Design review of a nanobody against a Solobacterium glutaredoxin domain-containing protein

Target sequence: MTKLPQLITTKNCPKCKLIKEYMVQRNFAYEALEAEKNMKLCRNLGIMIAPTMLVHHEDGIEQLIGFEEIQKFVDK

Starting nanobody: DVQLVESGGGLVQPGGSLRLSCAASGDISRVAQMGWYRQAPGKQRELVATITTGGITNYADSVKGRFTISRDNAKNTVYLQMNSLRPEDTAVYYCNAMSLFSENRRIFYWGQGTLVTVSS

Backbone model:
């Protein structure tokens, strides 16, 4: 069972809203995580920018930082 | 991919010392940072120390002054010297590498972990 990509978002984040809408439009499955409720995770992974998407691999976690990088990944 | 192999864990008494080693191999050309995380039973994984390829270090507050991270560029190996060990340092220690593909794309890798137990 493949773990879903996790989208790290914050409150009052226009780019977070846009990328969520884009992913829904593309039927791209993901789990949304609020940074404010996941501060330890963000600190441990050095996440300082929203939106950031975490893509889980067998031996690592890929971070796609910002709207444009996430959009590129979704378009693949 | 990047492969990470940790060594040096074990059982030690409070106040003792251990030195952890981690060798990186595979697609290491993009590795910009290596470091150590740890996870105690029932707790989330936390950052311990990092070192960049340029030698810039960062430490968690809980280990400053007691732990020292260093690297050997020729061997693609990082070390964690742990002094003045305390029972709260007991955890599985994971070597970490961060590969930087662009300003906005990076991959974190972790090894399998090595257990450090600090107990009297």
């Amino acid at each position: 069972m493949t773990k879903l990509p996790q989208l790290i978002t914050t409150k009052n984040c226009p780019k977070c809203k846009l990328i969520k809408e884009y992913m829904v439009q593309r039927n791209f499955a993901y789990e949304a995580l609020e940074a404010e409720k996941n501060m330890k995770l963000c600190r441990n992974l050095g996440i300082m920018i929203a939106p950031t998407m975490l893509v889980h691999h067998e031996d690592g976690i890929e971070q796609l930082i910002g709207f444009e990088e996430i959009q590129k990944f979704v378009d693949k | 991919d990047v492969q990470l192999v940790e060594s040096g864990g074990g059982l030690v008494q409070p106040g003792g010392s251990l030195r952890l080693s981690c060798a990186a191999s595979g697609d290491i050309s993009r590795v910009a940072q290596m470091g150590w995380y740890r996870q105690a039973p029932g707790k989330q994984r936390e950052l311990v120390a990092t070192i960049t390829t340029g030698g810039i270090t960062n430490y968690a507050d809980s280990v400053k002054g007691r732990f020292t991270i260093s690297r050997d560029n020729a061997k693609n190996t990082v070390y964690l010297q742990m002094n003045s060990l305390r029972p709260e340092d007991t955890a599985v220690y994971y070597c970490n590498a961060m590969s930087l593909f662009s300003e906005n794309r990076r991959i974190f890798y972790w090894g399998q972990g090595t257990l450090v137990t600090v107990s009297s």

The site on this Solobacterium glutaredoxin domain-containing protein centred on a strand running from Gly60 to Ile65, flanked by His57, Asp59, helical Asn44, Leu45 and Glu69, and loop residue Gly46. The nanobody's CDR3 paired with that strand through backbone hydrogen bonds, while its framework met target Asn44, Leu45 and Ile61. Numbering is sequential along each chain, so residues from 100 upward belong to the binder.

All structures and binding effects described here were computed, and none was measured. Each mutant was compared with the parent sequence, the best design at that point, and its substitutions were carried forward only where stated.

1. With N104D installed, the nanobody was predicted to be a far inferior binder. CDR3 residue Asn104 had made a backbone hydrogen bond with target Ile65 and rested against Ile65 and Glu69. The mutant could not be placed reliably on the target. Aspartate has nearly the same shape, so its negative charge beside Glu69 was the likely cause.

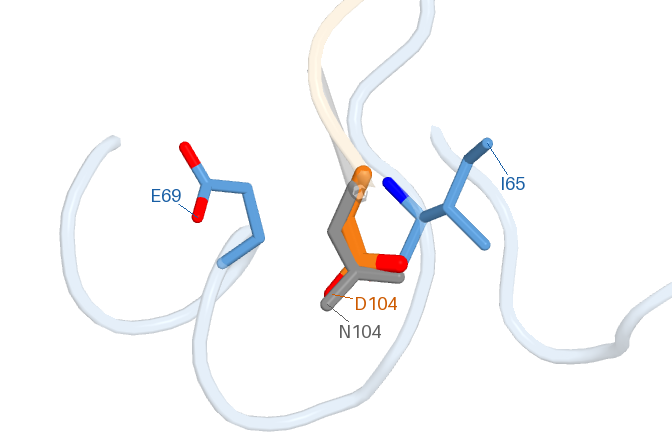
N104D overlaid on the parent pose near target Ile65 and Glu69, with the old side chain gray, the new one orange and target residues blue. These views use one predicted model apiece and draw its polar contacts as dashes; the text follows the consensus of the predictions, so the two can differ.

2. The I107D mutant's engagement with the target faded in the prediction. Ile107, also in CDR3, had lain against target Glu62, and no dependable binding geometry emerged without it. Aspartate probably both gave up nonpolar contact and brought like charges together.

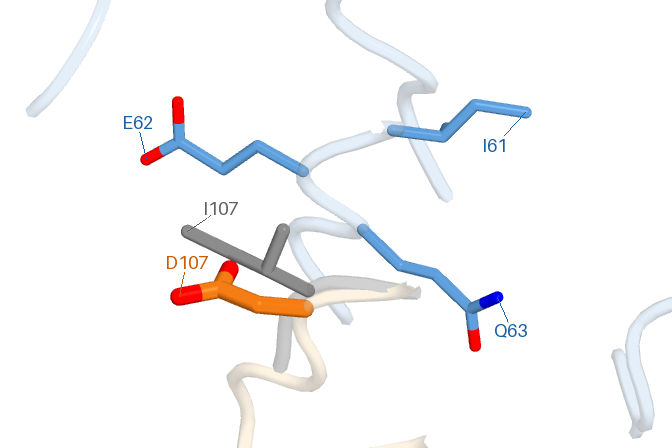
I107D with target Ile61, Glu62 and Gln63.

3. The binder bearing S102N, R105G and Y109W was expected to stick far worse than the parent sequence. In CDR3, Ser102 had only grazed target Glu69, and Tyr109 had leaned on Asp59. Arg105 had formed a salt bridge with target Glu62 and contacted Leu64 and Glu69. The mutant's placement was uncertain, and this combination alone could not apportion the loss.

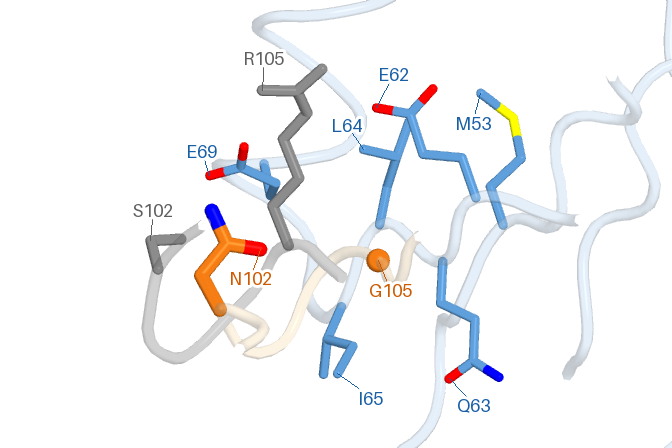
R105G and S102N overlaid on the parent pose near target Glu62, Leu64 and Glu69.

4. The computed affinity of the R105G mutant came out far behind, again without a trustworthy model of the complex. Glycine removed the charge that had paired with target Glu62 and the long side chain that had covered Leu64, and it may have loosened the backbone. This substitution was enough to account for the previous result.

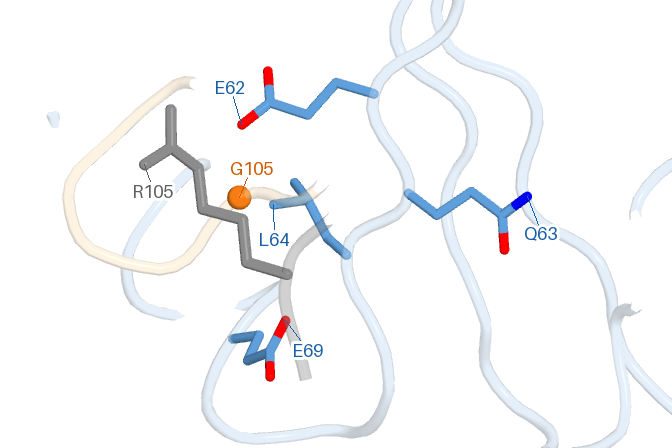
R105G with target Glu62, Gln63, Leu64 and Glu69.

5. According to the model, N104Y, R105G and R106Y together greatly diminished binding and left the complex poorly defined. CDR3 residue Arg106 had hydrogen-bonded to the backbones of target Leu45 and Gly46, and to both backbone and side chain of Gln63. Because R105G was damaging by itself, neither tyrosine could be judged.

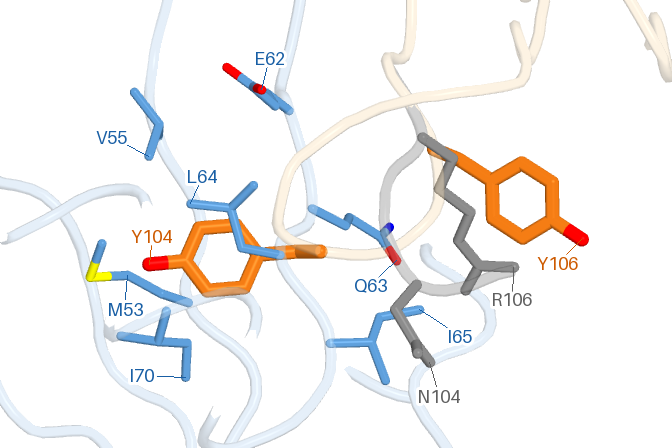
R106Y and N104Y overlaid on the parent pose near target Gln63, Leu64 and Ile65.

6. For R106N, I107R and Y109K, the predicted consequence was much worse binding, with no reliable placement. Asparagine was probably too short to reproduce the hydrogen bonds of Arg106. Positive charges near target Glu62 and Asp59 looked chemically reasonable, but any benefit was hidden in the combined result.

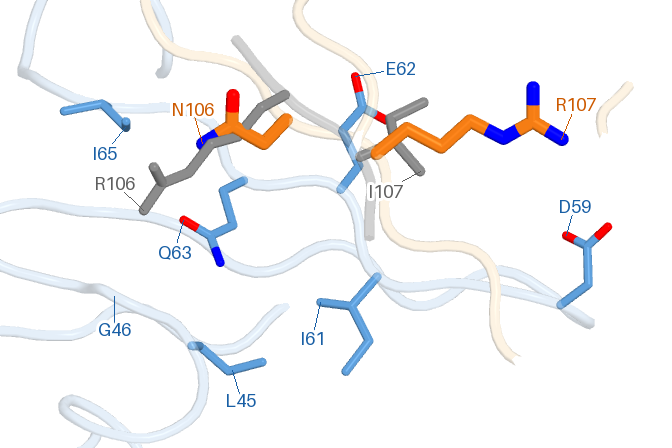
R106N and I107R overlaid on the parent pose near target Leu45, Gly46, Glu62 and Gln63.

7. With Y109K alone, the nanobody was predicted to be a superior binder. Lysine kept the tyrosine's contact with target Asp59 and added a salt bridge to it, a plausible source of the gain. Nearby, framework Trp110 acquired a backbone hydrogen bond with Asp59 and contact with target Gly60. Binder Leu47 settled against target Asn44, while binder Gln44 left target Lys40. This mutant became the parent sequence.

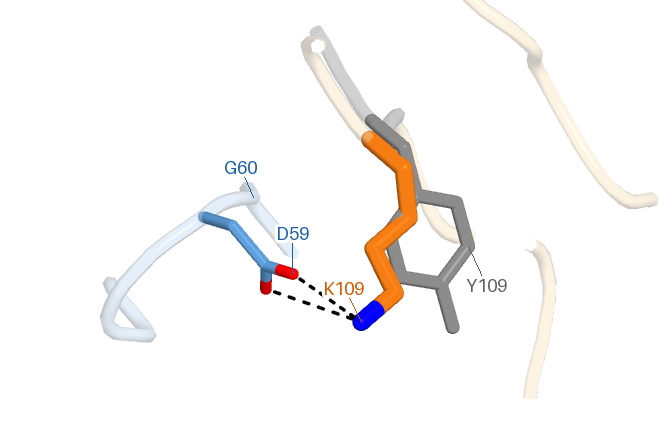
Y109K with target Asp59 and Gly60.

8. With N104K, R106W and F108T, modelled engagement faded sharply, and the new contacts could not be established. Arg106 had been bonding to the target Gly46 backbone and lying on Gln63 and Ile65. CDR3 residue Phe108 had covered target Leu45 and Gln63, a span that threonine was unlikely to match. No single substitution could be blamed.

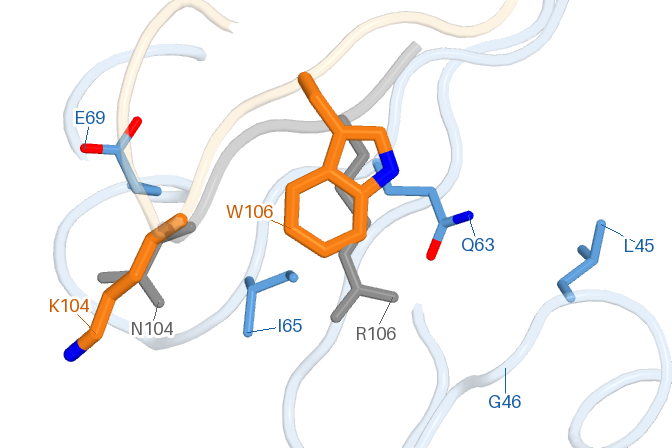
R106W and N104K with target Gly46, Gln63, Ile65 and Glu69.

9. The binder bearing R105F, R106V and F108I was expected to stick far worse than the parent sequence. No convincing complex was obtained. Nonpolar side chains could supply neither the salt bridge to target Glu62 nor the hydrogen bond to Gly46, so the loss of both arginines was a likely explanation.

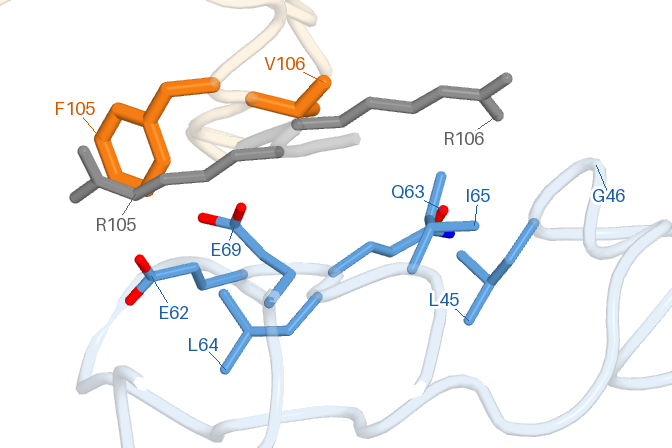
R106V and R105F overlaid on the parent pose near target Gly46, Glu62, Gln63 and Leu64.

10. The predicted affinity of the mutant combining R105V, R106H and I107N came out far behind, and its position on the target was unresolved. Three consecutive side chains facing target Glu62 to Ile65 changed at once. Valine could not pair with Glu62, though this mutant did not separate that loss from the other two.

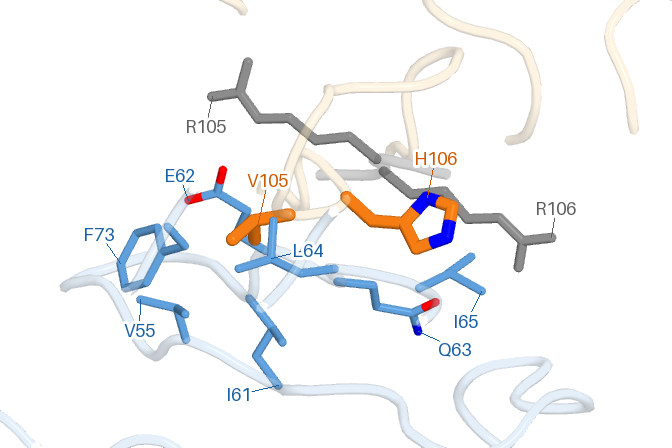
R106H and R105V overlaid on the parent pose near target Glu62, Gln63, Leu64 and Ile65.

11. According to the model, K109T diminished binding. Threonine still touched target Asp59 but lost the salt bridge, which suggested that the charge mattered. Binder Leu47 also lost its packing on target Asn44. Arg106 regained its hydrogen bond to the target Leu45 backbone, and binder Asp1 no longer sat close to the like-charged Asp59, but these changes did not compensate.

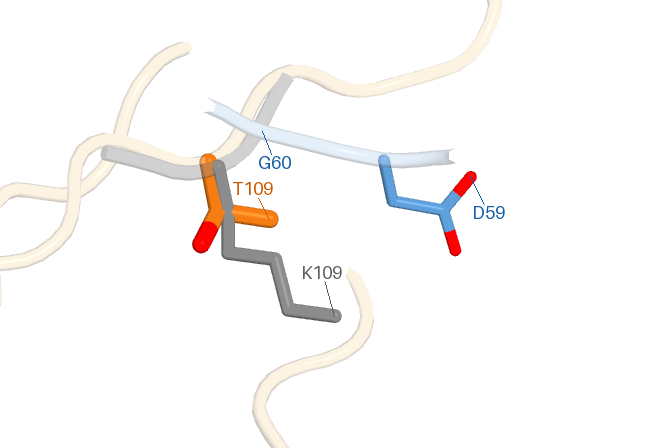
K109T with target Asp59 and Gly60.

12. For R106H alone, the computed consequence was much worse binding, with no dependable geometry. Histidine can donate a hydrogen bond, but it is shorter than arginine and mostly uncharged. It probably could not reach the target Gly46 backbone while also lying across Gln63 and Ile65.

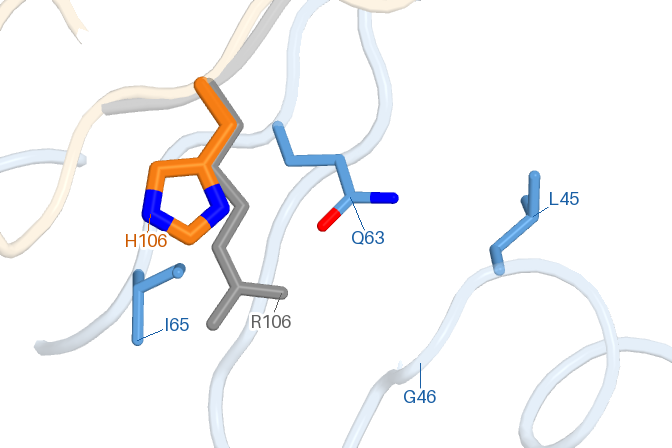
R106H with target Leu45, Gly46, Gln63 and Ile65.

13. With R106M installed, the nanobody was predicted to be a far inferior binder, and its placement was again uncertain. Methionine is long and flexible but has no side-chain donor for target Gly46. Together with the histidine result, this implied that the position needed both reach and a hydrogen-bonding, perhaps charged, tip.

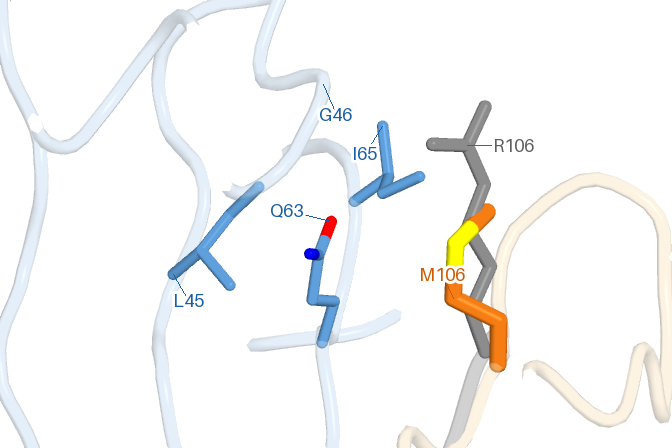
R106M with target Leu45, Gly46, Gln63 and Ile65.

14. The I107N mutant's modelled engagement faded sharply, leaving no reliable complex. Asparagine is neutral, so repulsion from target Glu62 could not explain this loss. Along with I107D, it suggested that small polar side chains were poor replacements for the nonpolar surface that isoleucine laid against Glu62.

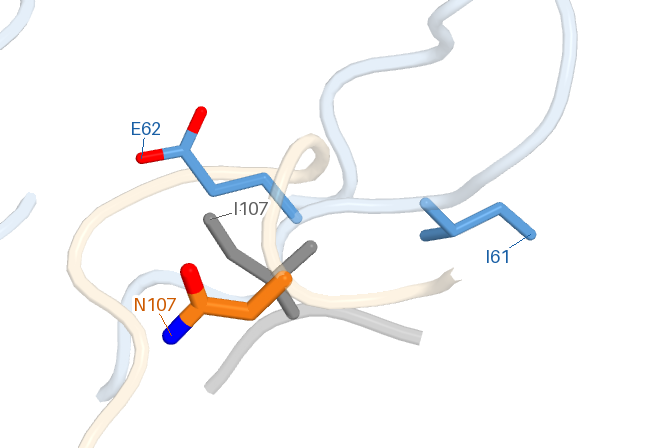
I107N overlaid on the parent pose near target Ile61 and Glu62.

15. The binder bearing I107F was expected to stick better than the parent sequence. Isoleucine had contacted only target Glu62, whereas the ring spread over His57, Gly60, Ile61 and Glu62. Broader nonpolar contact plausibly outweighed the loss of a backbone hydrogen bond from binder Leu47 to target Asn44. Phe107 joined Lys109 in the parent sequence.

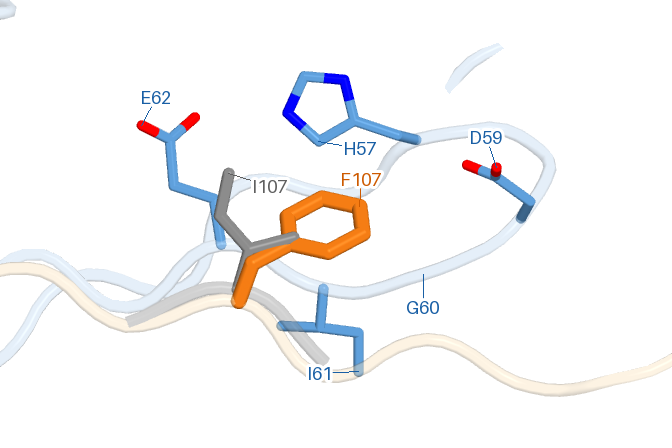
I107F with target His57, Gly60, Ile61 and Glu62.

16. The computed affinity of the K109F mutant came out far behind. Phenylalanine stayed against target Asp59 but offered no salt bridge, consistent with the preference for lysine over both tyrosine and threonine. The contacts did not explain why the penalty exceeded that of threonine.

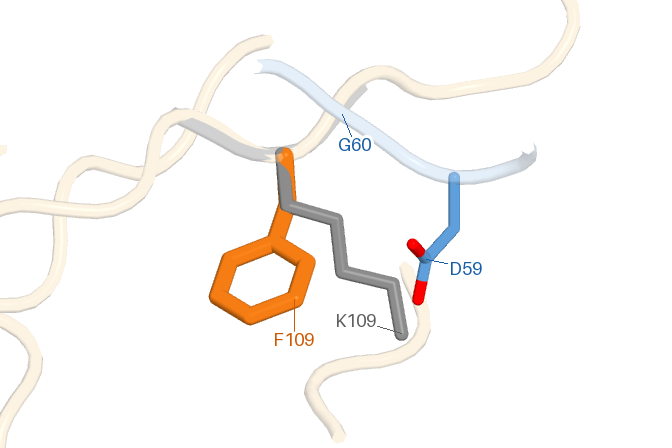
K109F with target Asp59 and Gly60.

17. According to the model, F108Q left binding about the same. Glutamine gave up the ring's packing on target Leu45 and Gln63 but hydrogen-bonded to the Leu45 backbone, and the backbone bond with target Ile61 survived. One interaction apparently offset the other. The parent sequence kept Phe108.

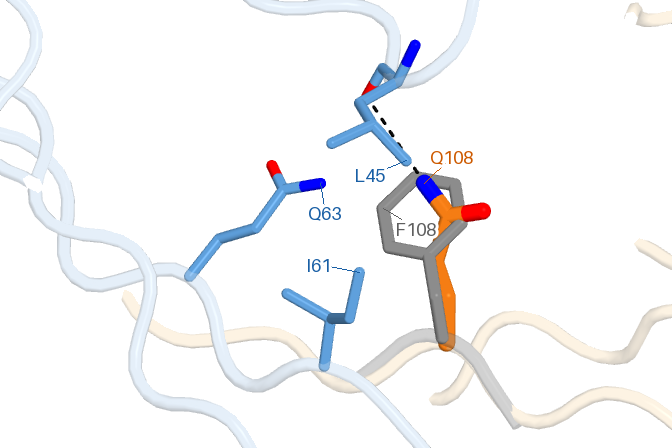
F108Q with target Leu45, Ile61 and Gln63.

18. For L100V, F107L and F108L, the predicted consequence was improved binding. CDR3 position 100 had no consistent target contact before or after. Leu107 retained only target Glu62, while Leu108 kept its packing on Leu45 and backbone bond with Ile61 but lost Gln63. The smaller contact area did not explain the gain, and no substitution could be credited individually. All three entered the parent sequence.

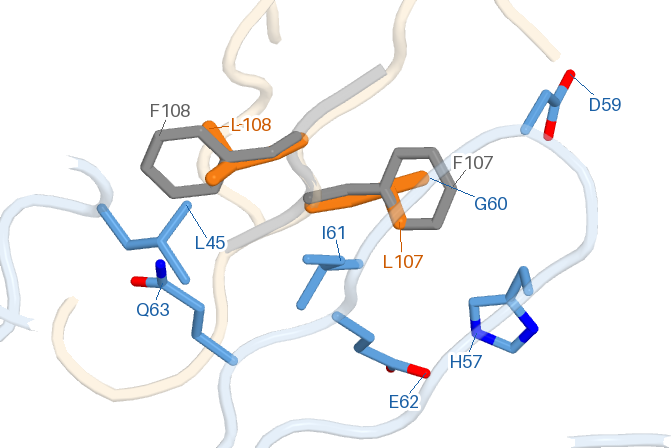
F108L and F107L with target Leu45, His57, Ile61, Glu62 and Gln63.

19. With E103I, R105S and L108H installed, the nanobody was predicted to be a far inferior binder. CDR3 position 103 only brushed target Ile65 either way. His108 kept the contacts with target Leu45 and Ile61 and added Gln63. Ser105 lost the Glu62 salt bridge and firm contact with Leu64, the likeliest cause given R105G, although it was not tested alone.

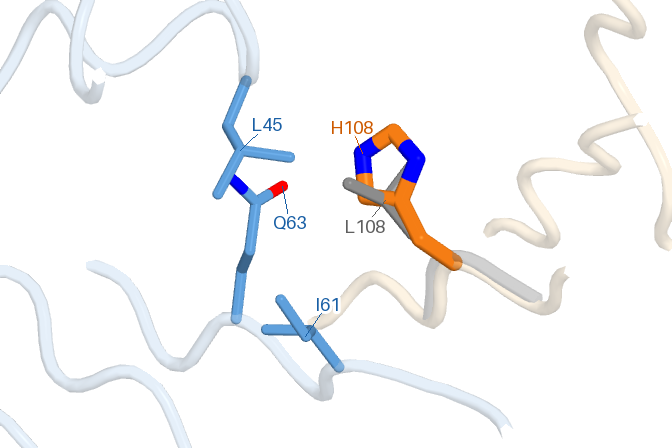
L108H with target Leu45, Ile61 and Gln63.

The best design was mutant 18, which differed from the start by L100V, I107L, F108L and Y109K. It was predicted to bind far better than the starting nanobody, with moderate confidence in the modelled interface.

Final sequence: DVQLVESGGGLVQPGGSLRLSCAASGDISRVAQMGWYRQAPGKQRELVATITTGGITNYADSVKGRFTISRDNAKNTVYLQMNSLRPEDTAVYYCNAMSVFSENRRLLKWGQGTLVTVSS

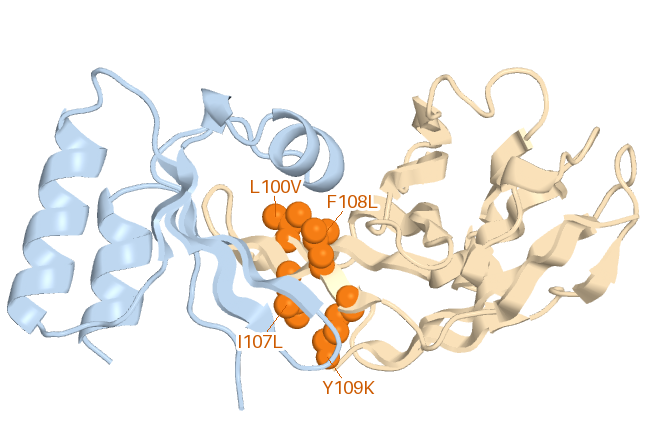
The final complex, with the target pale blue, the binder pale orange and side chains that differ from the start as orange spheres.

The predictions favored a binder that paired its backbone along the target strand, with positions 104, 106, 108 and 110 bonded to target Ile65, Gln63, Ile61 and Asp59, respectively. Framework Tyr37 and Trp110 added contacts at target Asn44 and Leu45. Three basic side chains appeared to carry the interface: Arg105 paired with target Glu62, Arg106 reaching the Gly46 backbone, and Lys109 paired with Asp59.

Position 107 did best with a sizeable nonpolar residue, either phenylalanine or, in combination, leucine. Position 108, beside target Leu45, was more tolerant, accepting phenylalanine, glutamine and, in the final combination, leucine. Asn104 was never bettered. The predictions argued against aspartate at 104, small polar residues at 107, neutral residues at 109, and replacing either CDR3 arginine.